# Engineering a nanobody against a retroviral-type aspartyl protease

The target was a protein from Chloroflexota annotated as a retroviral aspartyl protease, and the sequence used may represent just one domain of it.

Target sequence: MGTFTVSLTVGNLETGATETVNALVDTGATYSMIPASVLERIGITPTRSRRLRIASGERVERQTALAFFETEGYEGEARVVFGPEGLYLLGATALEDMLLVVDPVSKRLVPEESLLT

Starting nanobody: QVQLQESGGGLVQPGGSLRLSCAASGDFSSDYAMGWYRQAPGHQRELVAVKNSEGLTHYTESVKGRFTISRDNARKMVYLQMNSLKPEDTAVYYCNANNFLYRGRRVRLDAYWGQGTQVTVSS

This is the structural model for those sequences.
Amino acid sequence: MGTFTVSLTVGNLETGATETVNALVDTGATYSMIPASVLERIGITPTRSRRLRIASGERVERQTALAFFETEGYEGEARVVFGPEGLYLLGATALEDMLLVVDPVSKRLVPEESLLT
Amino acid sequence: QVQLQESGGGLVQPGGSLRLSCAASGDFSSDYAMGWYRQAPGHQRELVAVKNSEGLTHYTESVKGRFTISRDNARKMVYLQMNSLKPEDTAVYYCNANNFLYRGRRVRLDAYWGQGTQVTVSS
Repeated sequence: MGTFTVSLTVGNLETGATETVNALVDTGATYSMIPASVLERIGITPTRSRRLRIASGERVERQTALAFFETEGYEGEARVVFGPEGLYLLGATALEDMLLVVDPVSKRLVPEESLLT
Repeated sequence: QVQLQESGGGLVQPGGSLRLSCAASGDFSSDYAMGWYRQAPGHQRELVAVKNSEGLTHYTESVKGRFTISRDNARKMVYLQMNSLKPEDTAVYYCNANNFLYRGRRVRLDAYWGQGTQVTVSS
């Protein structure tokens, strides 16, 4: 089991409104996924649809928007998928923009620069 | 460092009004987005209202039409006028300032919270 959760702040890039959630770190997910209700509470509205591959192998369209992300003092912005209730994923594009990588030994996020030391 | 101090909370009857104030000090900048959040017992802290440096506002649905956020950048103050108060508005209200908004570039988050002020709406 190589999965773990982090405290993740999600923010509206236009207004500065935020909400903090516990999200599963999932480097196998291209986009982070946050419940639509959470995104809507902070005023994030869909701006683009994206085609995503689900577990069946089927490609489906989902609503997305750009959002602010912060965890452990590292920040970035990335596209987020409006997801179902109960599903909180911190995905690859958000981690990359925050310059964070997963340390598989310690099961935590570390700065990208620490890979060279 | 930015310090935020809330005031103006208290006990009020349903239908009443309160005005919350938040005084900012330290390295505060007018570029900060300012907001009010609240936390009721047993609940997560939730957004109430935000006003960014350009004057754009957002309110959570349950307070639209009843609450008004305003700011006075010269005095480094943020206000929340709360009208037509309901028992479900009972919570600790927190002032927040953050500067993660930017003009086309990534910005390190500076986010600050006040200590909170209790608002109780009760008959």

The site combined a loop and strand at target residues 13–20, a helix end around Ile42, and a strand surface bearing Phe68, Glu75 and Glu77. Residues are numbered sequentially along each chain, without an antibody numbering scheme. All structures were computed, so every effect on binding is a prediction rather than a measurement.

Each candidate was made from, and compared with, the working design, the best sequence up to that point.

## Asp110→Asn

Asp110, in the nanobody's CDR3, had no lasting contact with the target. Replacing it with asparagine improved predicted binding, and the change was carried forward. Asn110 made no steady contact either, but nanobody Arg103 gained a salt bridge to target Glu77. Removing a negative charge may have eased the approach to this acidic surface.

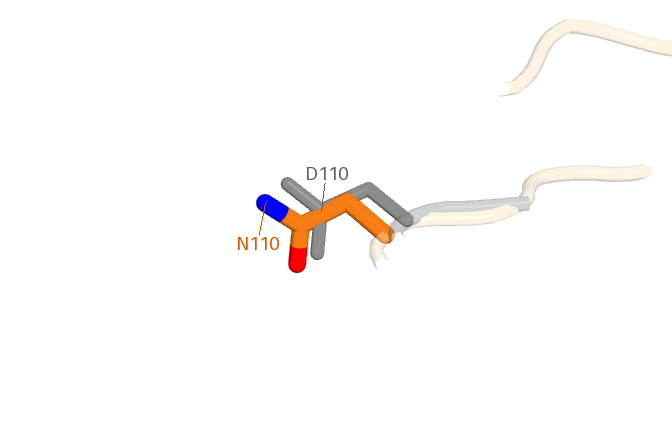
Asp110→Asn, with no target residue near enough to draw; close-ups show the old side chain in gray, the new in orange and target residues in blue. These views use one predicted model apiece and draw its polar contacts as dashes; the text counts only contacts that most of the models share.

## Leu109→Arg

Leu109 of CDR3 rested against target Phe68, Glu70 and Glu75. With arginine here, predicted binding was essentially unchanged, and the working design kept leucine. Arg109 formed salt bridges to Glu75 and Glu77 but left Phe68 and Glu70, so the new charge pairing may only have repaid the lost packing.

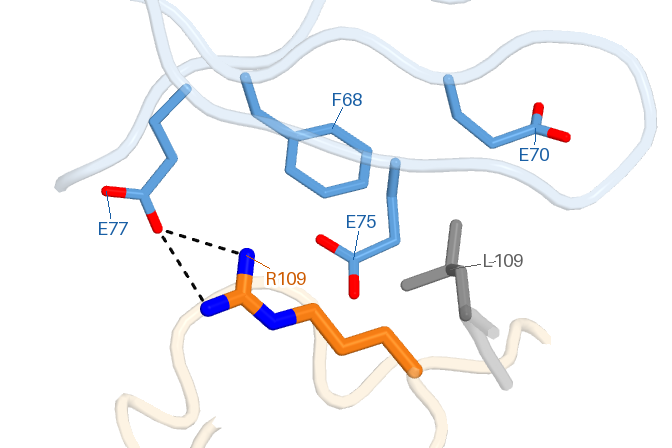
Leu109→Arg with target Phe68, Glu70, Glu75 and Glu77.

## Arg108→His

The neighboring Arg108 only grazed target Gly73. Histidine sharply reduced predicted binding and was not adopted. The candidate could not be placed reliably on the target, and so slight an original contact does not explain the loss.

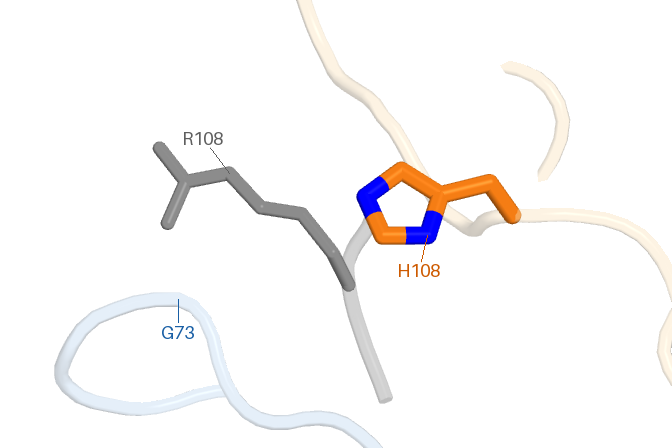
Arg108→His near target Gly73, with the candidate superimposed on the working design's complex.

## Leu101→Asn

Leu101 of CDR3 lay along the target loop from Leu13 to Gly16. Predicted binding fell when it became asparagine, so leucine stayed. Asn101 merely brushed Leu13, and the bridge from nanobody Arg103 to target Glu77 disappeared. A polar amide was probably a poor substitute for a hydrophobic group covering this loop.

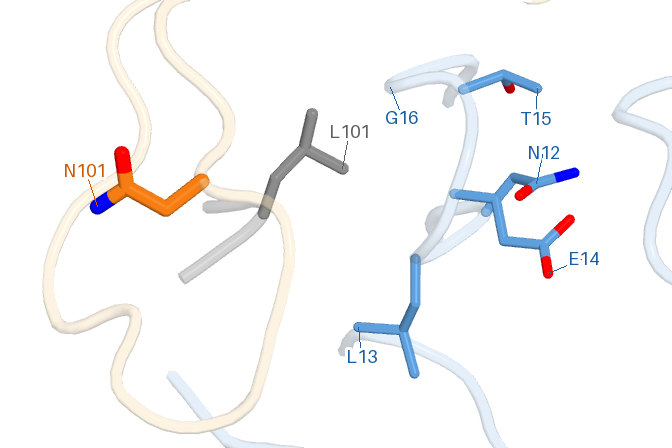
Leu101→Asn with target Asn12, Leu13, Glu14, Thr15 and Gly16.

## Arg105→Glu

Arg105, also in CDR3, had no steady partner on the target. Reversing its charge reduced predicted binding, and the change was dropped. Glu105 likewise stayed out of contact. Longer-range repulsion from the site's glutamates is a plausible cause, consistent with the Asp110→Asn result.

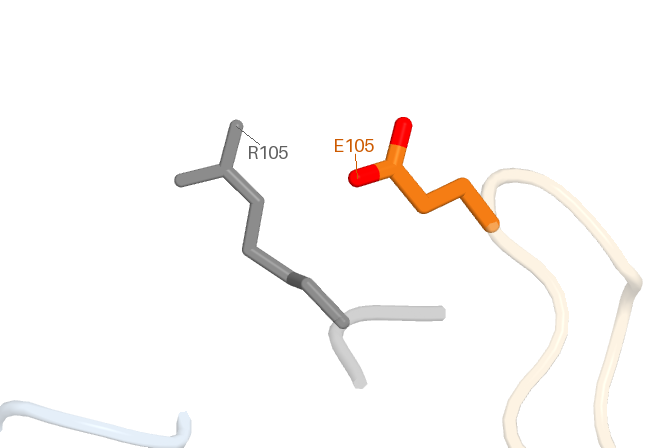
Arg105→Glu, with the earlier nanobody superimposed on the new complex and no target residue close enough to show.

## Leu56→Phe/Phe100→Ile/Val107→Lys

Leu56 of CDR2 touched target Glu14 and Thr15. In CDR3, Phe100 covered target Gly11, Gly16, Thr18 and Phe68, while Val107 skimmed Gly73, Tyr74 and Glu75. Changing all three left predicted binding about the same, and the working design stood.

The nanobody shifted. Phe56 retained Thr15, Ile100 moved to Leu13, and Lys107 met Leu13 and formed a salt bridge with Glu77. Hydrogen bonds appeared to the target backbone at Thr20 and Glu40, while others to Thr18 and Gly16 were lost. Gains and losses apparently balanced, although the individual effects could not be separated.

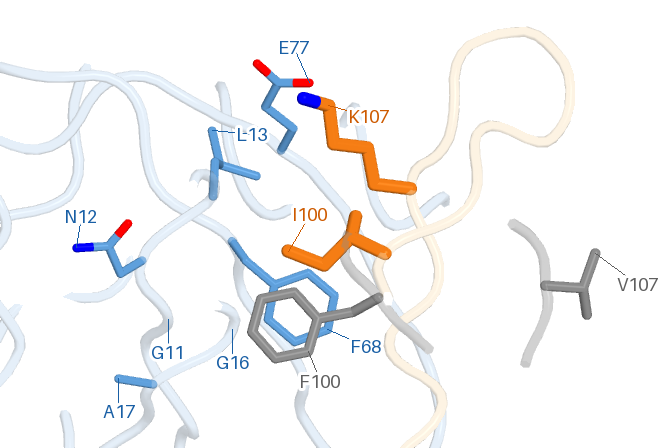
Phe100→Ile and Val107→Lys with target residues including Leu13, Gly16, Phe68 and Glu77.

## Val50→Tyr

Val50 of CDR2 sat against target Thr15 and Ala17. Tyrosine caused a large reduction in predicted binding and was discarded. No dependable complex emerged, perhaps because the ring could not fit where a small branched side chain had met the target.

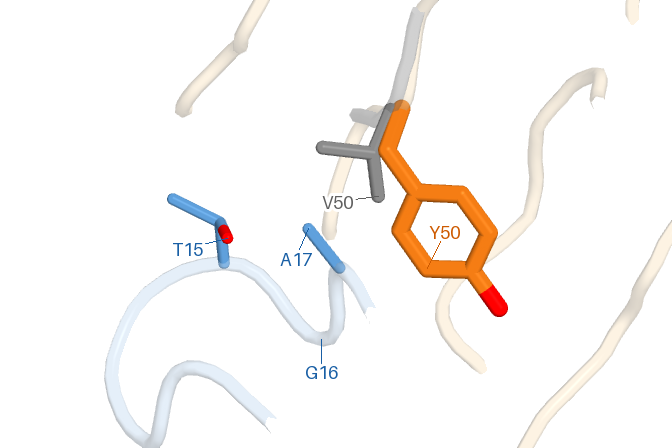
Val50→Tyr beside target Thr15, Gly16 and Ala17, with the candidate overlaid on the working design's complex.

## Phe100→Ile/Arg108→His/Leu109→Arg

This candidate combined three CDR3 changes seen earlier. Phe100 had contacted target Gly11, Gly16, Thr18 and Phe68, Arg108 had grazed Gly73, and Leu109 had lain against Phe68, Glu70 and Glu75. Predicted binding improved, and all three changes entered the working design.

Ile100 kept Gly11, Gly16 and Phe68, and His108 hydrogen-bonded to the Gly73 backbone. Arg109 now combined packing against Phe68 with salt bridges to Glu75 and Glu77 and a backbone hydrogen bond to Glu75. Nanobody Arg103 gave up its bridge to Glu77. Alone, His108 had been damaging and Arg109 neutral, so the gain seems to have depended on the combination, possibly through a reseating of CDR3.

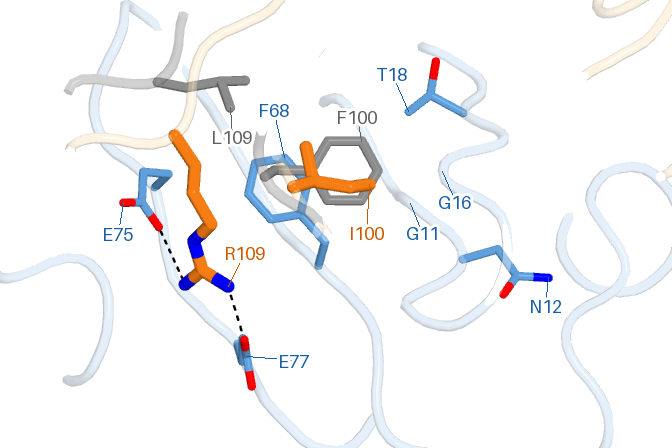
Phe100→Ile and Leu109→Arg with target residues including Gly11, Gly16, Phe68, Glu75 and Glu77.

## Asn52→Asp/His58→Tyr/Arg109→Tyr

In CDR2, Asn52 hydrogen-bonded to the backbone of target Glu14 and touched Thr15, while His58 bonded to the Arg41 backbone and leaned on Ile42. Arg109 engaged target Phe68, Glu75 and Glu77. The triple change greatly reduced predicted binding and was set aside. With no trustworthy placement, no single change could be blamed, although aspartate would lack asparagine's side-chain hydrogen-bond donor and put a negative charge near Glu14.

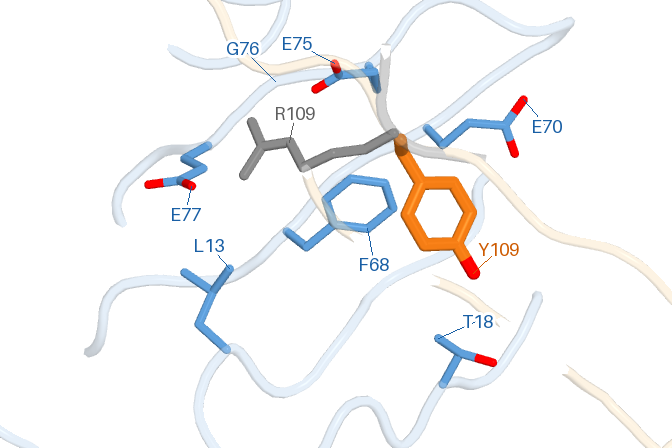
Arg109→Tyr near target residues including Phe68, Glu75 and Glu77, with the candidate overlaid on the working design's complex.

## Arg109→Gly

Glycine removed the nanobody side chain that reached target Phe68, Glu75 and Glu77. Predicted binding was reduced, and arginine was retained. Gly109 preserved only the backbone hydrogen bond to Glu75, and nanobody Leu56 lost touch with target Glu14. The backbone bond alone was apparently insufficient, and glycine may also have loosened CDR3.

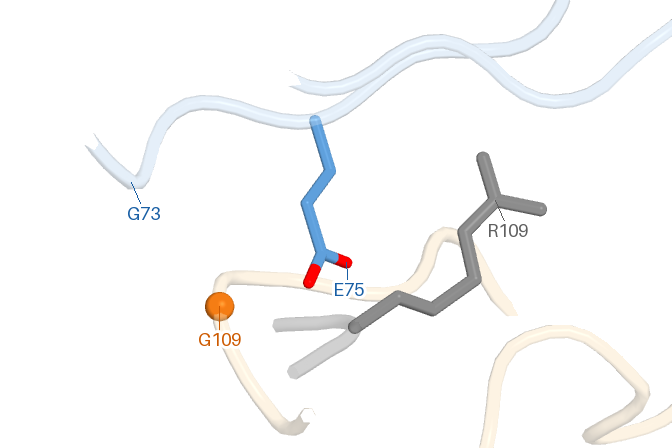
Arg109→Gly with target Gly73 and Glu75, the earlier nanobody superimposed on the new complex.

## Asn52→Tyr

Here nanobody Asn52, with its bond to the target Glu14 backbone and its contact with Thr15, was changed alone. The result was a steep reduction in predicted binding, so asparagine remained. The model found no convincing arrangement for the pair. Tyrosine probably could not reproduce the short amide's hydrogen bond and may have crowded the loop.

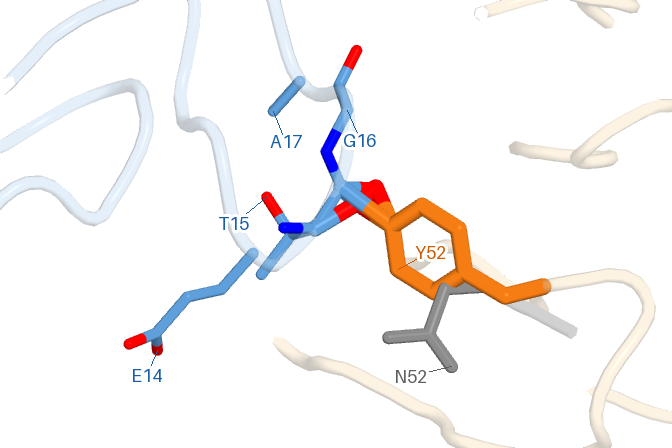
Asn52→Tyr with target Glu14, Thr15, Gly16 and Ala17.

## Ile100→Trp

Ile100 of CDR3 contacted target Gly11, Gly16 and Phe68. Enlarging it to tryptophan reduced predicted binding, and the change was not kept. Trp100 still met Phe68 but traded the glycines for Thr9 and Thr18, while nanobody His108 lost its bond to target Gly73. Since phenylalanine had been accommodated earlier, the likely difficulty was the indole's greater bulk rather than aromaticity.

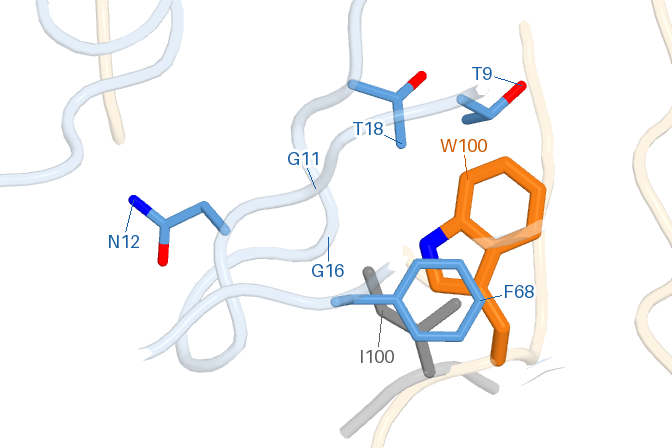
Ile100→Trp with target residues including Thr9, Gly11, Gly16, Thr18 and Phe68.

## Asn52→Ser/Ile100→Thr/Arg109→Leu

These changes replaced the nanobody's link to target Glu14 and Thr15, its packing on Gly11, Gly16 and Phe68, and its salt bridges to Glu75 and Glu77, respectively. Predicted binding dropped severely, and the working design was left as it was. The complex was too uncertain to interpret. Serine may have been too short and threonine too polar, but neither was tested alone.

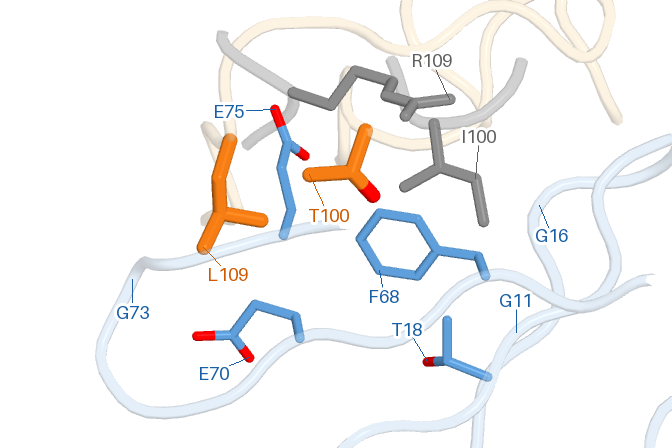
Arg109→Leu and Ile100→Thr with target residues including Gly11, Gly16, Phe68 and Glu75.

## Asn99→Arg

Asn99 of CDR3 made no persistent target contact. Arginine improved predicted binding and became part of the working design. Arg99 found no steady partner itself, but the nanobody shifted. Its His58 gained a hydrogen bond to the target Glu40 backbone, and its Asn98 switched its bond from the Gly16 backbone to that of Thr15, while settling against Gly16. Nanobody Tyr37 lost one of its bonds to target Thr18, and Val50 left target Ala17. The benefit was presumably indirect, arising from added positive charge or an altered loop shape.

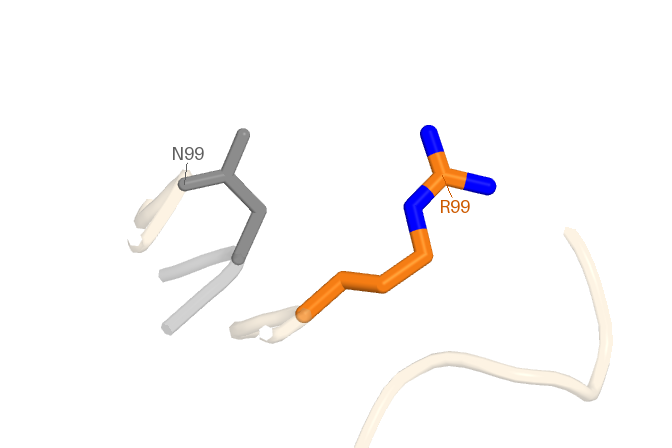
Asn99→Arg, with no target residue near enough to be drawn.

## Arg109→Leu

In the shifted complex, nanobody Arg109 no longer formed salt bridges. It lay against target Thr18 and Phe68, hydrogen-bonded to the Gly16 backbone, and kept its own backbone bond to Glu75. Restoring leucine left predicted binding virtually unchanged, so arginine stayed. Leu109 touched Gly16 and Phe68 and preserved the bond to Glu75. Together with the glycine result, this suggested that side-chain packing mattered more here than charge.

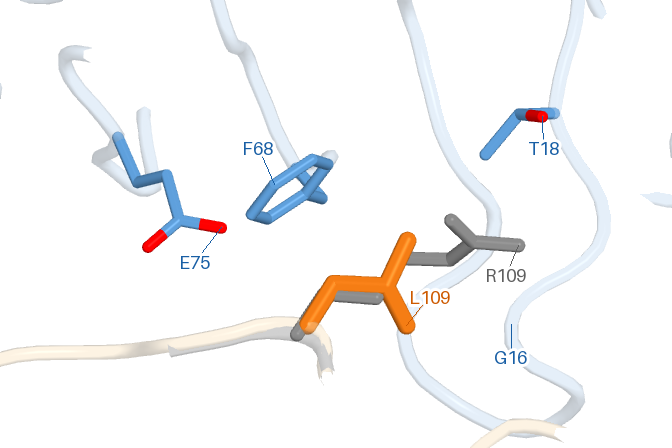
Arg109→Leu with target Gly16, Thr18, Phe68 and Glu75.

## Leu56→Pro

Leu56 of CDR2 covered target Glu14 and Thr15. Proline reduced predicted binding and was rejected. Pro56 made only glancing contact with Glu14, and nanobody His58 lost its bond to the target Glu40 backbone. Proline probably lacked the necessary reach, and its constrained backbone may have distorted CDR2.

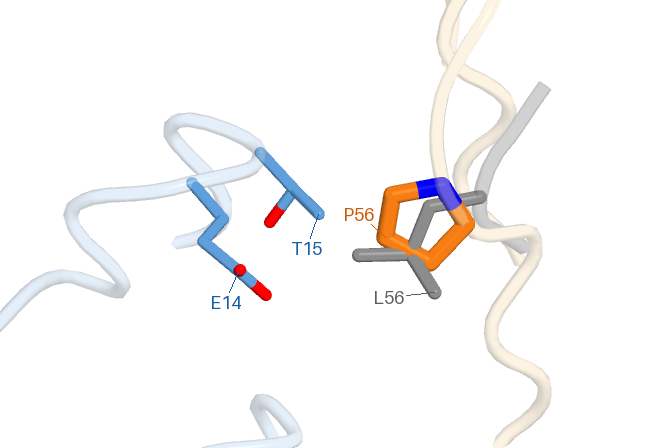
Leu56→Pro with target Glu14 and Thr15.

## The final design

The best design carried Asn99→Arg/Phe100→Ile/Arg108→His/Leu109→Arg/Asp110→Asn, all in CDR3. Its predicted binding was greatly improved over the start, and its interface was modeled with confidence.

Final nanobody: QVQLQESGGGLVQPGGSLRLSCAASGDFSSDYAMGWYRQAPGHQRELVAVKNSEGLTHYTESVKGRFTISRDNARKMVYLQMNSLKPEDTAVYYCNANRILYRGRRVHRNAYWGQGTQVTVSS

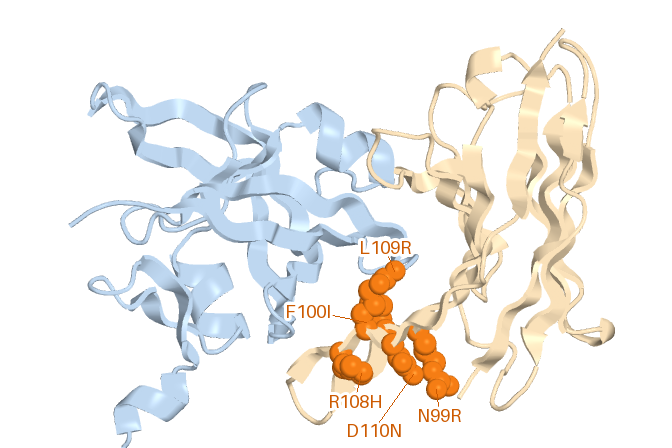
The final complex, with the target in pale blue, the nanobody in pale orange and side chains that differ from the start as orange spheres.

## What the target wants from a binder

The predictions favored a close fit around target residues 13–18, with a small side chain at nanobody position 50, asparagine at 52 and leucine at 56 and 101. Every candidate that replaced Asn52 fared much worse, although only tyrosine was tested alone. Nanobody Tyr37, Gln44, His58 and Asn98 bonded to the target backbone and Leu47 lay against target Ala17 and Ile42, but none of these was varied individually.

Near target Gly16 and Phe68, the models favored a hydrophobic residue smaller than tryptophan at nanobody position 100, and a substantial side chain, arginine or leucine, at 109. In the final complex, nanobody Tyr102 and His108 hydrogen-bonded to target Glu77 and Glu75, respectively, although His108 was favored only in combination with Ile100 and Arg109.

Among CDR3 positions without direct contact, the predictions leaned toward neutral or positive residues, yet new salt bridges did not reliably help. They argued against acidic residues at nanobody positions 105 and 110, tyrosine at 50 or 52, proline at 56, asparagine at 101 and glycine at 109.